# Reading a nanobody interface with a PemK/MazF family toxin

The starting design is a nanobody (VHH) that finds no reliable seat on its target, a type II toxin-antitoxin system PemK/MazF family toxin from Actinomycetes. Every structure and outcome here is a prediction, and none rests on a binding measurement.

Target sequence: MTEIRPWQVWKVWFPYREDPTQGKYRRVIIKEVQSNDCVVIYVTSKIKKNWFPDFVLLKDWGDEGFECASAARCRRLLKIPKTALRDYQGELSPYDRLELQMRYQL

Starting nanobody: QLQLVESGGGLVQAGGSMRLSCAASGFTDDDDVGWHRQAPGKQRELVAKIFLTDTYYDDSVKGRFTISRDNTKNTVYLQMNSLKVEDTAVYYCAIWLFSLRDDEDYWGQGTQVTVSS

Structure prediction before any mutation:
């Protein structure tokens, strides 16, 4: 029963585009908590940096609740309902928070 | 399966202009769409990318190239002005789909751009 707060990492159920009756869990970073929704930062394990210059590699991913090396898409924000958040996984380290804040806010 | 087809390439003199087009079988505003290029013997590099209204340009093309998209036609454009010999490459359209199943990008076959002095 963890209260949702910014910079936490949560598992979210994401339906497939081609078949919404199917899906998978993905991990996201909470940016902002609203009444019924959250703004989250998209995270990917497909970390080829030169395709997405807005990537920030998550240095401490292993301590933050990610299962493999991952990167945040600093300019890829999603609005999702709180009901789609399933499980708290952790929160970003101070180092990774600072990196995202610098890239996101300039 | 997403299909991408580039067109508009060819031979152009330095200082000239050219517009590349990429016809896709489908994309939405949630997808990242971009142009990459690969010169002979070099690695493929991102040239320009658009996501919603957010654009990125490689420093070597800023001020000279403009990316745009028309979602109603499923088409992405690259307007290339003030072309240099160094811009000679195969240009690829690419889309990174916002698909929760796959984080993979999709690529066209490429179109050759040759800039002569």
């Amino acid at each position: 029963m963890t209260e949702i707060r910014p910079w936490q990492v949560w598992k979210v159920w994401f339906p497939y585009r081609e078949d919404p009756t199917q899906g998978k869990y993905r991990r996201v970073i909470i940016k902002e908590v609203q009444s019924n929704d959250c703004v989250v930062i998209y995270v990917t394990s497909k970390i080829k940096k030169n395709w997405f210059p807005d990537f920030v590699l998550l240095k401490d991913w292993g301590d933050e609740g990610f299962e493999c090396a991952s990167a945040a898409r600093c300019r890829r924000l999603l609005k999702i309902p709180k009901t789609a958040l399933r499980d708290y996984q952790g929160e970003l380290s101070p180092y990774d928070r600072l990196e995202l804040q610098m890239r996101y806010q300039l | 399966q997403l299909q991408l087809v580039e067109s508009g390439g060819g031979l152009v003199q330095a200082g000239g202009s050219m517009r590349l087009s990429c016809a896709a079988s489908g994309f939405t505003d949630d997808d990242d769409v971009g142009w990459h290029r690969q010169a002979p013997g070099k690695q493929r590099e991102l040239v320009a990318k658009i996501f919603l209204t957010d654009t990125y340009y490689d420093d070597s093309v800023k001020g000279r190239f403009t990316i745009s998209r028309d979602n109603t036609k499923n088409t992405v454009y690259l307007q290339m002005n003030s072309l240099k010999v160094e811009d000679t490459a195969v240009y690829y359209c690419a889309i990174w789909l916002f698909s929760l199943r796959d984080d993979e990008d999709y690529w066209g076959q490429g179109t050759q751009v040759t800039v002569s002095s």

Residues are numbered sequentially along each chain, not by an antibody scheme. CDR1, CDR2 and CDR3 are the nanobody's variable loops. Each variant is made from, and compared with, the best design so far, called the parent.

## 1. D32E/L52R

The D32E/L52R variant outperforms the starting design in silico and becomes the parent. The nanobody now takes a defined pose. In CDR1, Glu32 forms salt bridges with the target's Arg73 and Arg76, while in CDR2, Arg52 hydrogen-bonds to the backbone of target Leu77.

Glutamate carries its negative charge one methylene farther than aspartate, and arginine offers side-chain hydrogen-bond donors that leucine lacks. Either could help, but the edits arrive together, so neither can claim the gain.

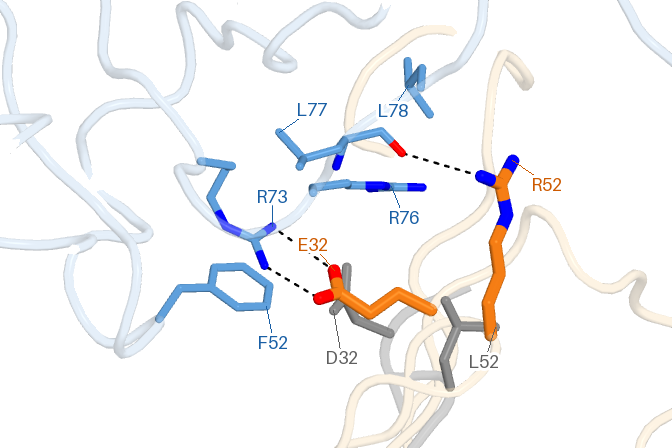
D32E/L52R beside target Arg73, Arg76 and Leu77, with old side chains in gray, new ones in orange and target residues in blue. In every panel, a dashed line is a polar contact in that particular model; the description keeps to bonds found in a majority of the models.

## 2. T28S/D54L

With T28S/D54L, the design underperforms in silico, and the parent stays. The parent's Thr28, in CDR1, only grazes target Arg17, whereas its Asp54, in CDR2, forms a salt bridge with target Arg75. The variant has no dependable pose from which to read new contacts. Putting a hydrocarbon where an acid meets arginine seems the likelier cause, though the edits are not separated.

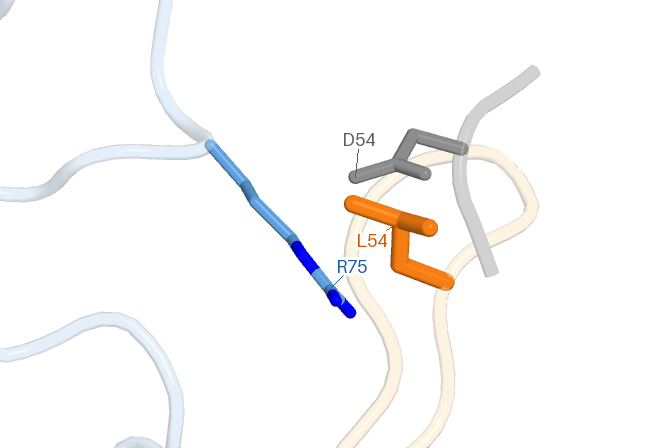
D54L shown with target Arg75.

## 3. E32D/W96F

E32D/W96F underperforms the parent in silico and is dropped. The first edit shortens the acid that pairs with target Arg73 and Arg76. The second shrinks the CDR3 ring that rests against target Trp51 and Phe52. Both keep the chemical class of the side chain, yet the pose becomes uncertain. Lost reach, lost ring surface or both may be responsible.

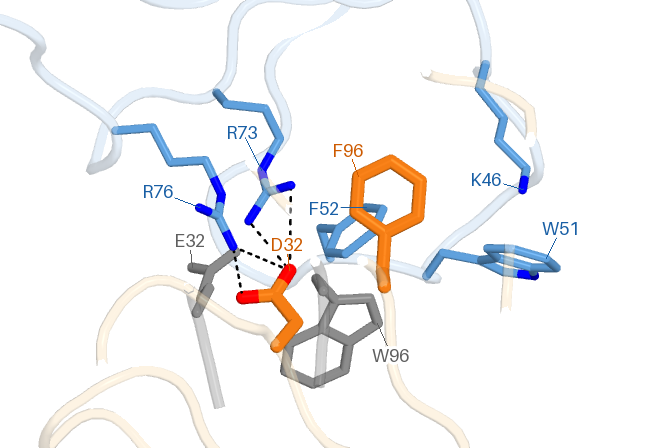
E32D/W96F among target Trp51, Phe52, Arg73 and Arg76.

## 4. D31Q

The single edit D31Q underperforms by a wide margin in silico. In the parent, Asp31 of CDR1 makes a salt bridge with target Arg17. Glutamine is still polar, but it is longer and uncharged, and with it the nanobody no longer settles on the target. The position appears sensitive to charge, length or both, and Asp31 stays.

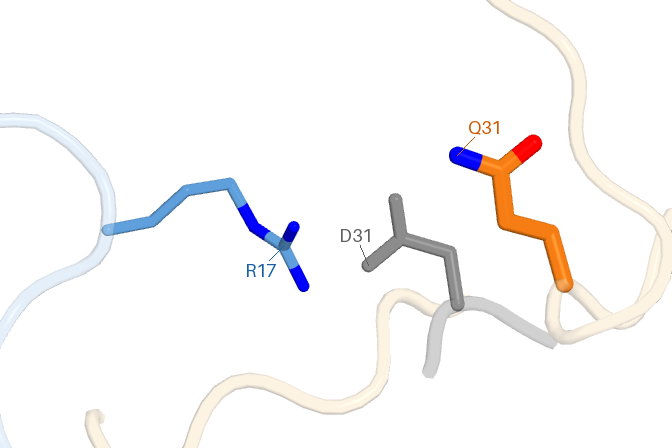
D31Q next to target Arg17.

## 5. D54Y/W96I

In silico, D54Y/W96I greatly underperforms the parent and is set aside. Tyrosine puts a bulky neutral ring in place of the binder's acid opposite target Arg75. Isoleucine puts a small branched side chain in place of the flat indole against target Trp51 and Phe52. No clear pose remains, plausibly because a charge pair and an aromatic contact are disturbed at once.

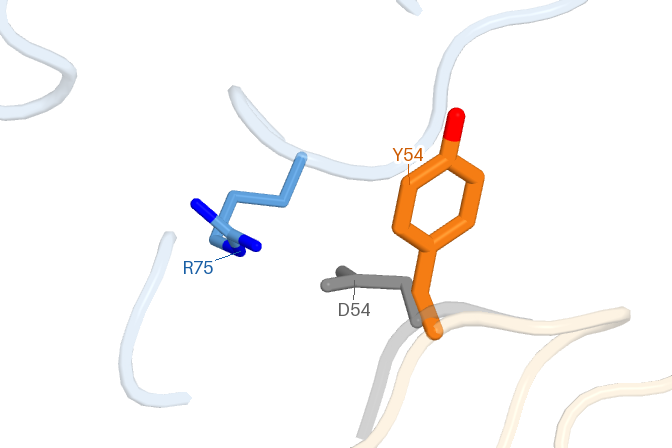
D54Y near target Arg75, with the variant laid onto the parent's pose.

## 6. R52W/R101H

Combining R52W/R101H gives a variant that underperforms heavily in silico, so both arginines stay. In the parent, Arg52 bonds to the backbone of target Leu77, and Arg101 in CDR3 forms a salt bridge with target Glu18. Tryptophan and the mostly neutral histidine lack arginine's flexible reach and steady positive charge. The variant cannot be placed reliably, and the loss cannot be assigned to either edit.

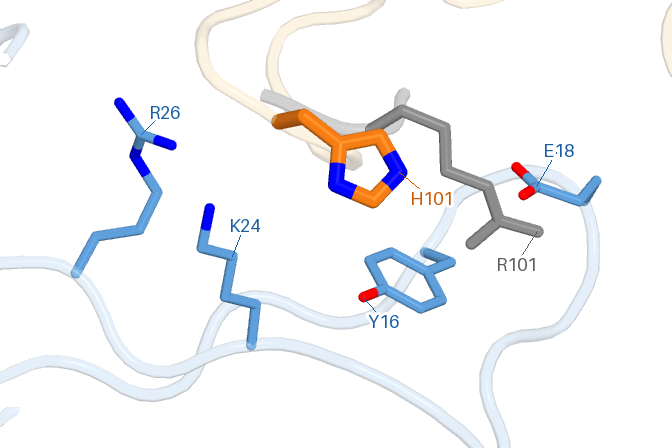
R101H with target Tyr16, Glu18, Lys24 and Arg26.

## 7. R52I/L97V

R52I/L97V underperforms in silico and is not kept. An isoleucine side chain cannot reproduce the bond from binder Arg52 to the backbone of target Leu77. Valine shortens Leu97, a CDR3 residue that only brushes target Arg17 and Arg76. The pose is again unresolved. The parent's contacts cast more suspicion on position 52, although a beta-branched valine could also alter the shape of CDR3.

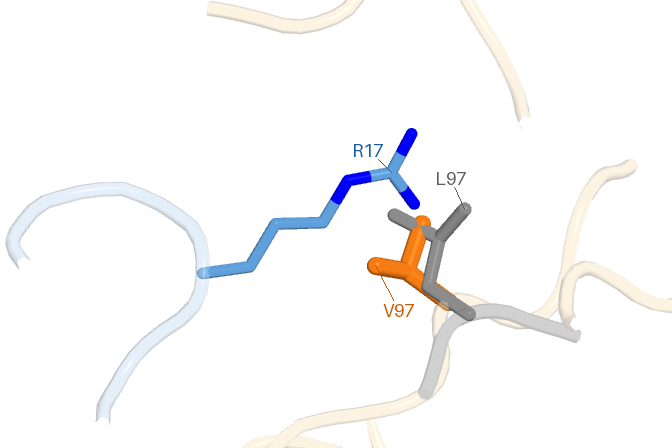
L97V beside target Arg17.

## 8. D54Q/R101F

The pair D54Q/R101F underperforms sharply in silico, leaving the parent in place. Each edit neutralizes a binder residue that has an oppositely charged partner: Asp54 pairs with target Arg75, and Arg101 with target Glu18. No trustworthy pose emerges. Leucine, tyrosine and glutamine at position 54 have now all appeared in poorer variants, which suggests a need for the acid, but each comes with a second edit.

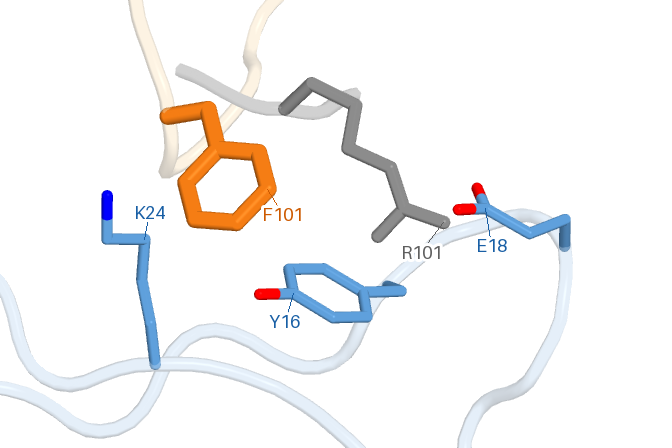
R101F near target Tyr16, Glu18 and Lys24, with the variant superimposed on the parent's pose.

## 9. Y56R

On its own, Y56R underperforms the parent in silico and is discarded. Tyr56 in CDR2 lies against target Pro53, a common pairing in which an aromatic face covers the proline ring. With arginine there, the nanobody's placement is uncertain. Losing the ring is a reasonable explanation, and extra positive charge may also be unwelcome on this arginine-rich surface.

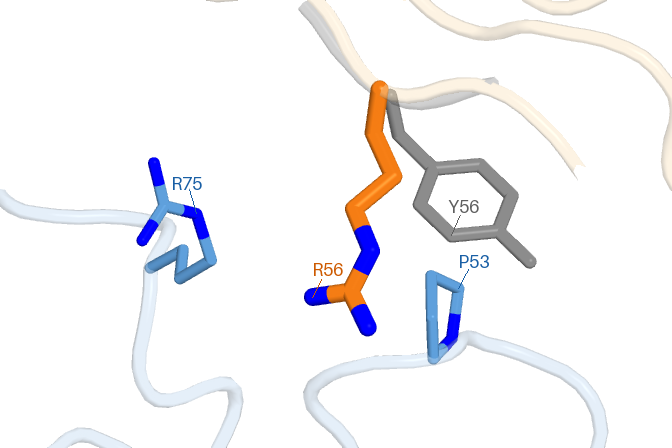
Y56R with target Pro53 and Arg75, the variant overlaid on the parent's pose.

## 10. L100S

L100S performs about level with the parent in silico and is not carried forward. Leu100 in CDR3 has no consistent target contact, while Ser100 makes a backbone hydrogen bond to target Arg26.

Contacts shift elsewhere too. Binder Lys49 moves from target Phe52 to Trp51, and binder Trp96 and Phe98 gain packing on target Tyr42 and Arg76, respectively. Binder Arg52 loses its bond to target Leu77, and binder Arg101 its salt bridge with target Glu18. The gains may offset the losses, or those polar contacts may matter less than they seem to.

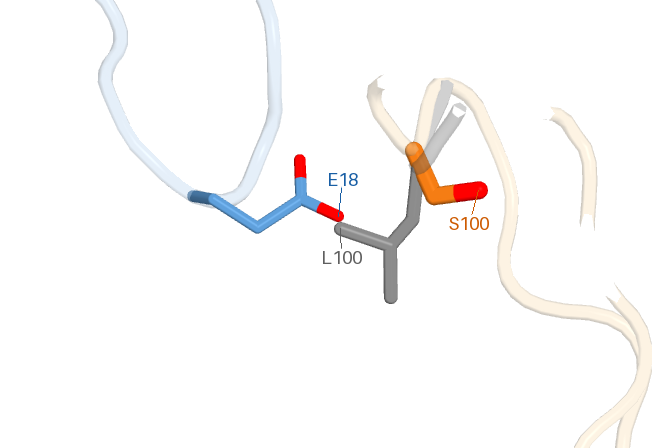
L100S alongside target Glu18.

## 11. F51L/L100I

F51L/L100I roughly ties in silico, so the parent is unchanged. In CDR2, Leu51 leans on target Arg76 as Phe51 does, and in CDR3, Ile100 picks up packing against target Arg17 and Glu18. Binder Thr28 gains a hydrogen bond to target Arg17, while binder Trp96 and Phe98 again meet target Tyr42 and Arg76. The added contacts bring no clear benefit, so a busier interface is not necessarily a better one.

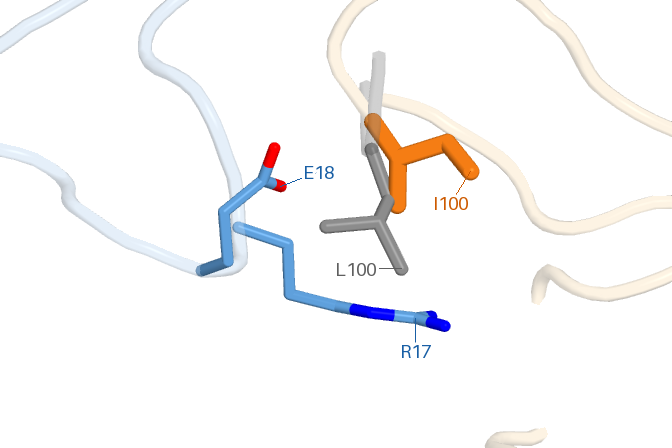
L100I beside target Arg17 and Glu18.

## 12. D31N

D31N strongly underperforms the parent in silico and is rejected. Asparagine is nearly the same size and shape as aspartate, but cannot form a salt bridge with target Arg17, and the defined pose disappears. Taken with D31Q, this points to the negative charge as the feature that matters at binder position 31, since neither a short nor a long amide can stand in.

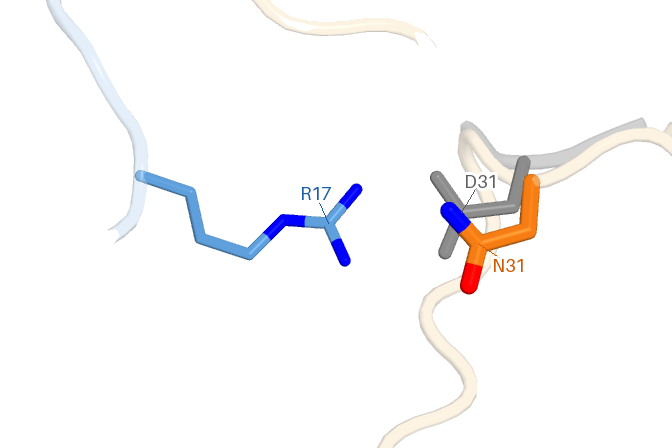
D31N near target Arg17, with the variant placed on the parent's pose.

## 13. W96F

Made alone, W96F underperforms in silico, and Trp96 stays. Phenylalanine offers less surface than the indole that lies against target Trp51 and Phe52, and the variant has no settled pose. Being aromatic is apparently not enough here. This edit could also account for the result of E32D/W96F, which therefore says little about aspartate at binder position 32.

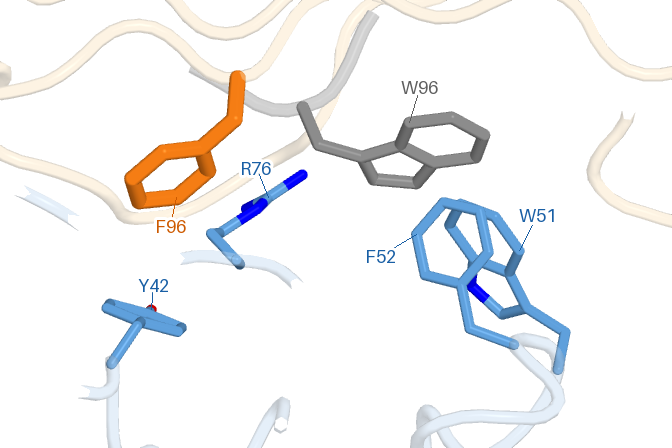
W96F among target Tyr42, Trp51, Phe52 and Arg76.

## 14. F51Q/R101E

The F51Q/R101E variant underperforms severely in silico and goes no further. Glutamine replaces the binder's nonpolar contact on target Arg76 with a polar amide. Glutamate reverses the charge facing target Glu18, so attraction may become repulsion. Both are credible liabilities, but without a reliable pose or separate edits, their shares are unknown.

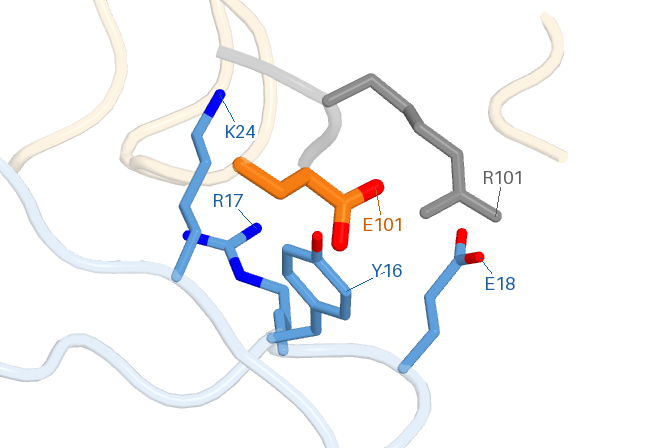
R101E with target Tyr16, Arg17, Glu18 and Lys24.

## 15. F51Y/W96A

Carrying F51Y/W96A, the nanobody underperforms its parent in silico, and neither edit is kept. Tyrosine adds a hydroxyl to the ring resting on target Arg76, and alanine removes the ring that meets target Trp51 and Phe52. The pose is ill defined. The result agrees with W96F in suggesting a need for the large indole, while the effect of the hydroxyl remains open.

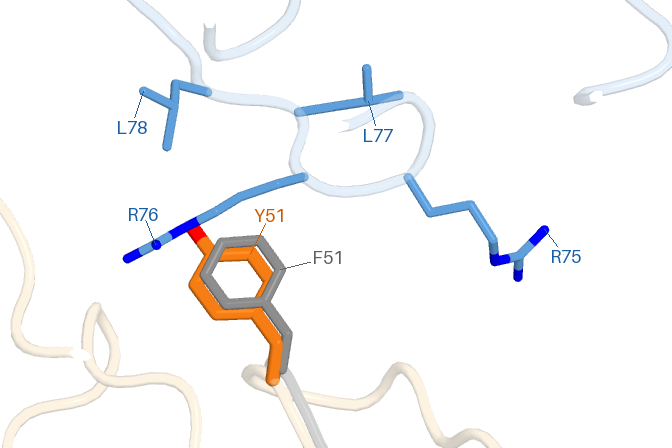
F51Y near target Arg75, Arg76, Leu77 and Leu78, with the variant laid over the parent's pose.

## 16. S99G

S99G outperforms by a large margin in silico and becomes the new parent. Ser99 in CDR3 has no lasting contact with the target, but Gly99 forms a backbone-to-backbone hydrogen bond with target Arg17. Glycine can adopt backbone angles that are costly for other residues, which may let the loop turn to meet the target's main chain.

Elsewhere, binder Ala94 and Lys49 come to rest on target Trp51, with Lys49 leaving target Phe52 and Pro53. Binder Phe98 loses contact with target Phe14, and binder Arg52 approaches the like-charged target Arg76. Removing one small side chain thus appears to adjust the fit well beyond its own position.

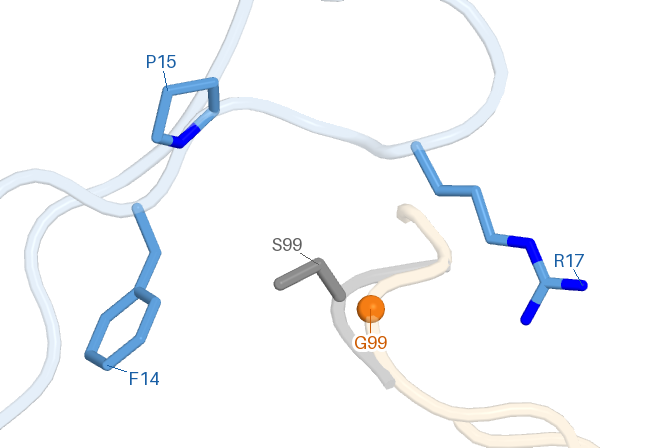
S99G beside target Phe14, Pro15 and Arg17.

## 17. E32D/K49L

E32D/K49L outperforms the parent in silico, and both edits are carried forward. Binder Asp32 keeps the salt bridges with target Arg73 and Arg76 and the packing on target Phe52, giving up glutamate's packing on Arg76. In CDR2, Lys49 touches target Trp51 but holds its positive charge near target Arg73. Leu49 preserves the packing without that charge.

Binder Trp96 also trades contact with target Trp51 for Arg76, and binder Asp105 loses a salt bridge with target Lys48. Relief of repulsion is an appealing explanation for the gain, but K49L is not tested alone. The shorter acid at position 32 is at least compatible with this interface.

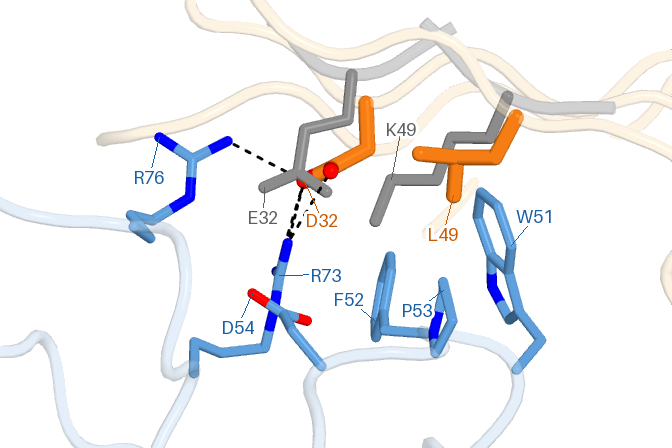
E32D/K49L among target Trp51, Phe52, Pro53, Arg73 and Arg76.

## 18. L97F/R101Q

In silico, L97F/R101Q is about even with the parent and is not adopted. Binder Phe97, like leucine, only skims target Arg17. Binder Gln101 keeps arginine's packing on target Tyr16 and its backbone hydrogen bond to target Glu18. In this parent Arg101 no longer makes a salt bridge, which may explain why a neutral residue can serve.

Binder Gly26 gains a backbone hydrogen bond to target Arg17, and binder Asp32 and Leu49 add packing on target Trp51 and Pro53, respectively, without an evident net benefit.

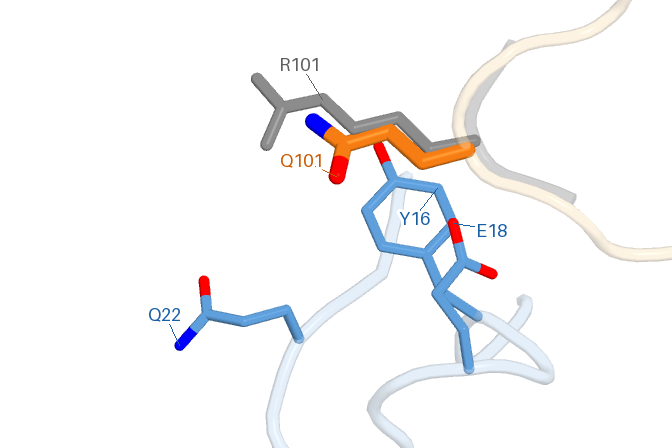
R101Q with target Tyr16, Glu18 and Gln22.

## The best design and what the target favors

The best design is variant 17, which differs from the start by K49L/L52R/S99G. It far outperforms the starting nanobody in silico and has a confidently predicted interface.

Final nanobody: QLQLVESGGGLVQAGGSMRLSCAASGFTDDDDVGWHRQAPGKQRELVALIFRTDTYYDDSVKGRFTISRDNTKNTVYLQMNSLKVEDTAVYYCAIWLFGLRDDEDYWGQGTQVTVSS

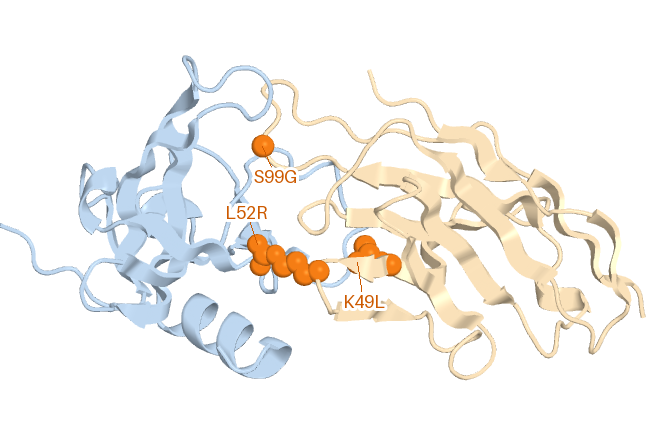
The whole final complex, with the target in pale blue, the binder in pale orange and side chains that differ from the start as orange spheres.

The predictions favor acids facing the target's arginines. Binder Asp31, opposite target Arg17, has the clearest support, since both amides do much worse. Either acid at binder position 32 can pair with target Arg73 and Arg76. Binder Asp54 meets target Arg75, though its support comes only from paired edits.

Around target Trp51, Phe52 and Pro53, they favor aromatic and nonpolar side chains. The binder supplies Trp96, Tyr56 and Leu49, joined by Ala94 and the framework residues His36 and Leu46. At binder position 51, phenylalanine or leucine can cover target Arg76.

They also favor contact with the target's backbone, through binder Gly99 at target Arg17 and, less certainly, binder Arg52 at target Leu77. Binder position 100 looks tolerant, and positions 97 and 101 accept phenylalanine and glutamine together in the final setting, although variants with histidine, phenylalanine or glutamate at 101 fare badly alongside other edits.

For predicted binding, avoid neutralizing Asp31, shrinking Trp96, replacing Tyr56 with arginine or restoring serine at position 99, and be cautious about positive charge near target Arg73.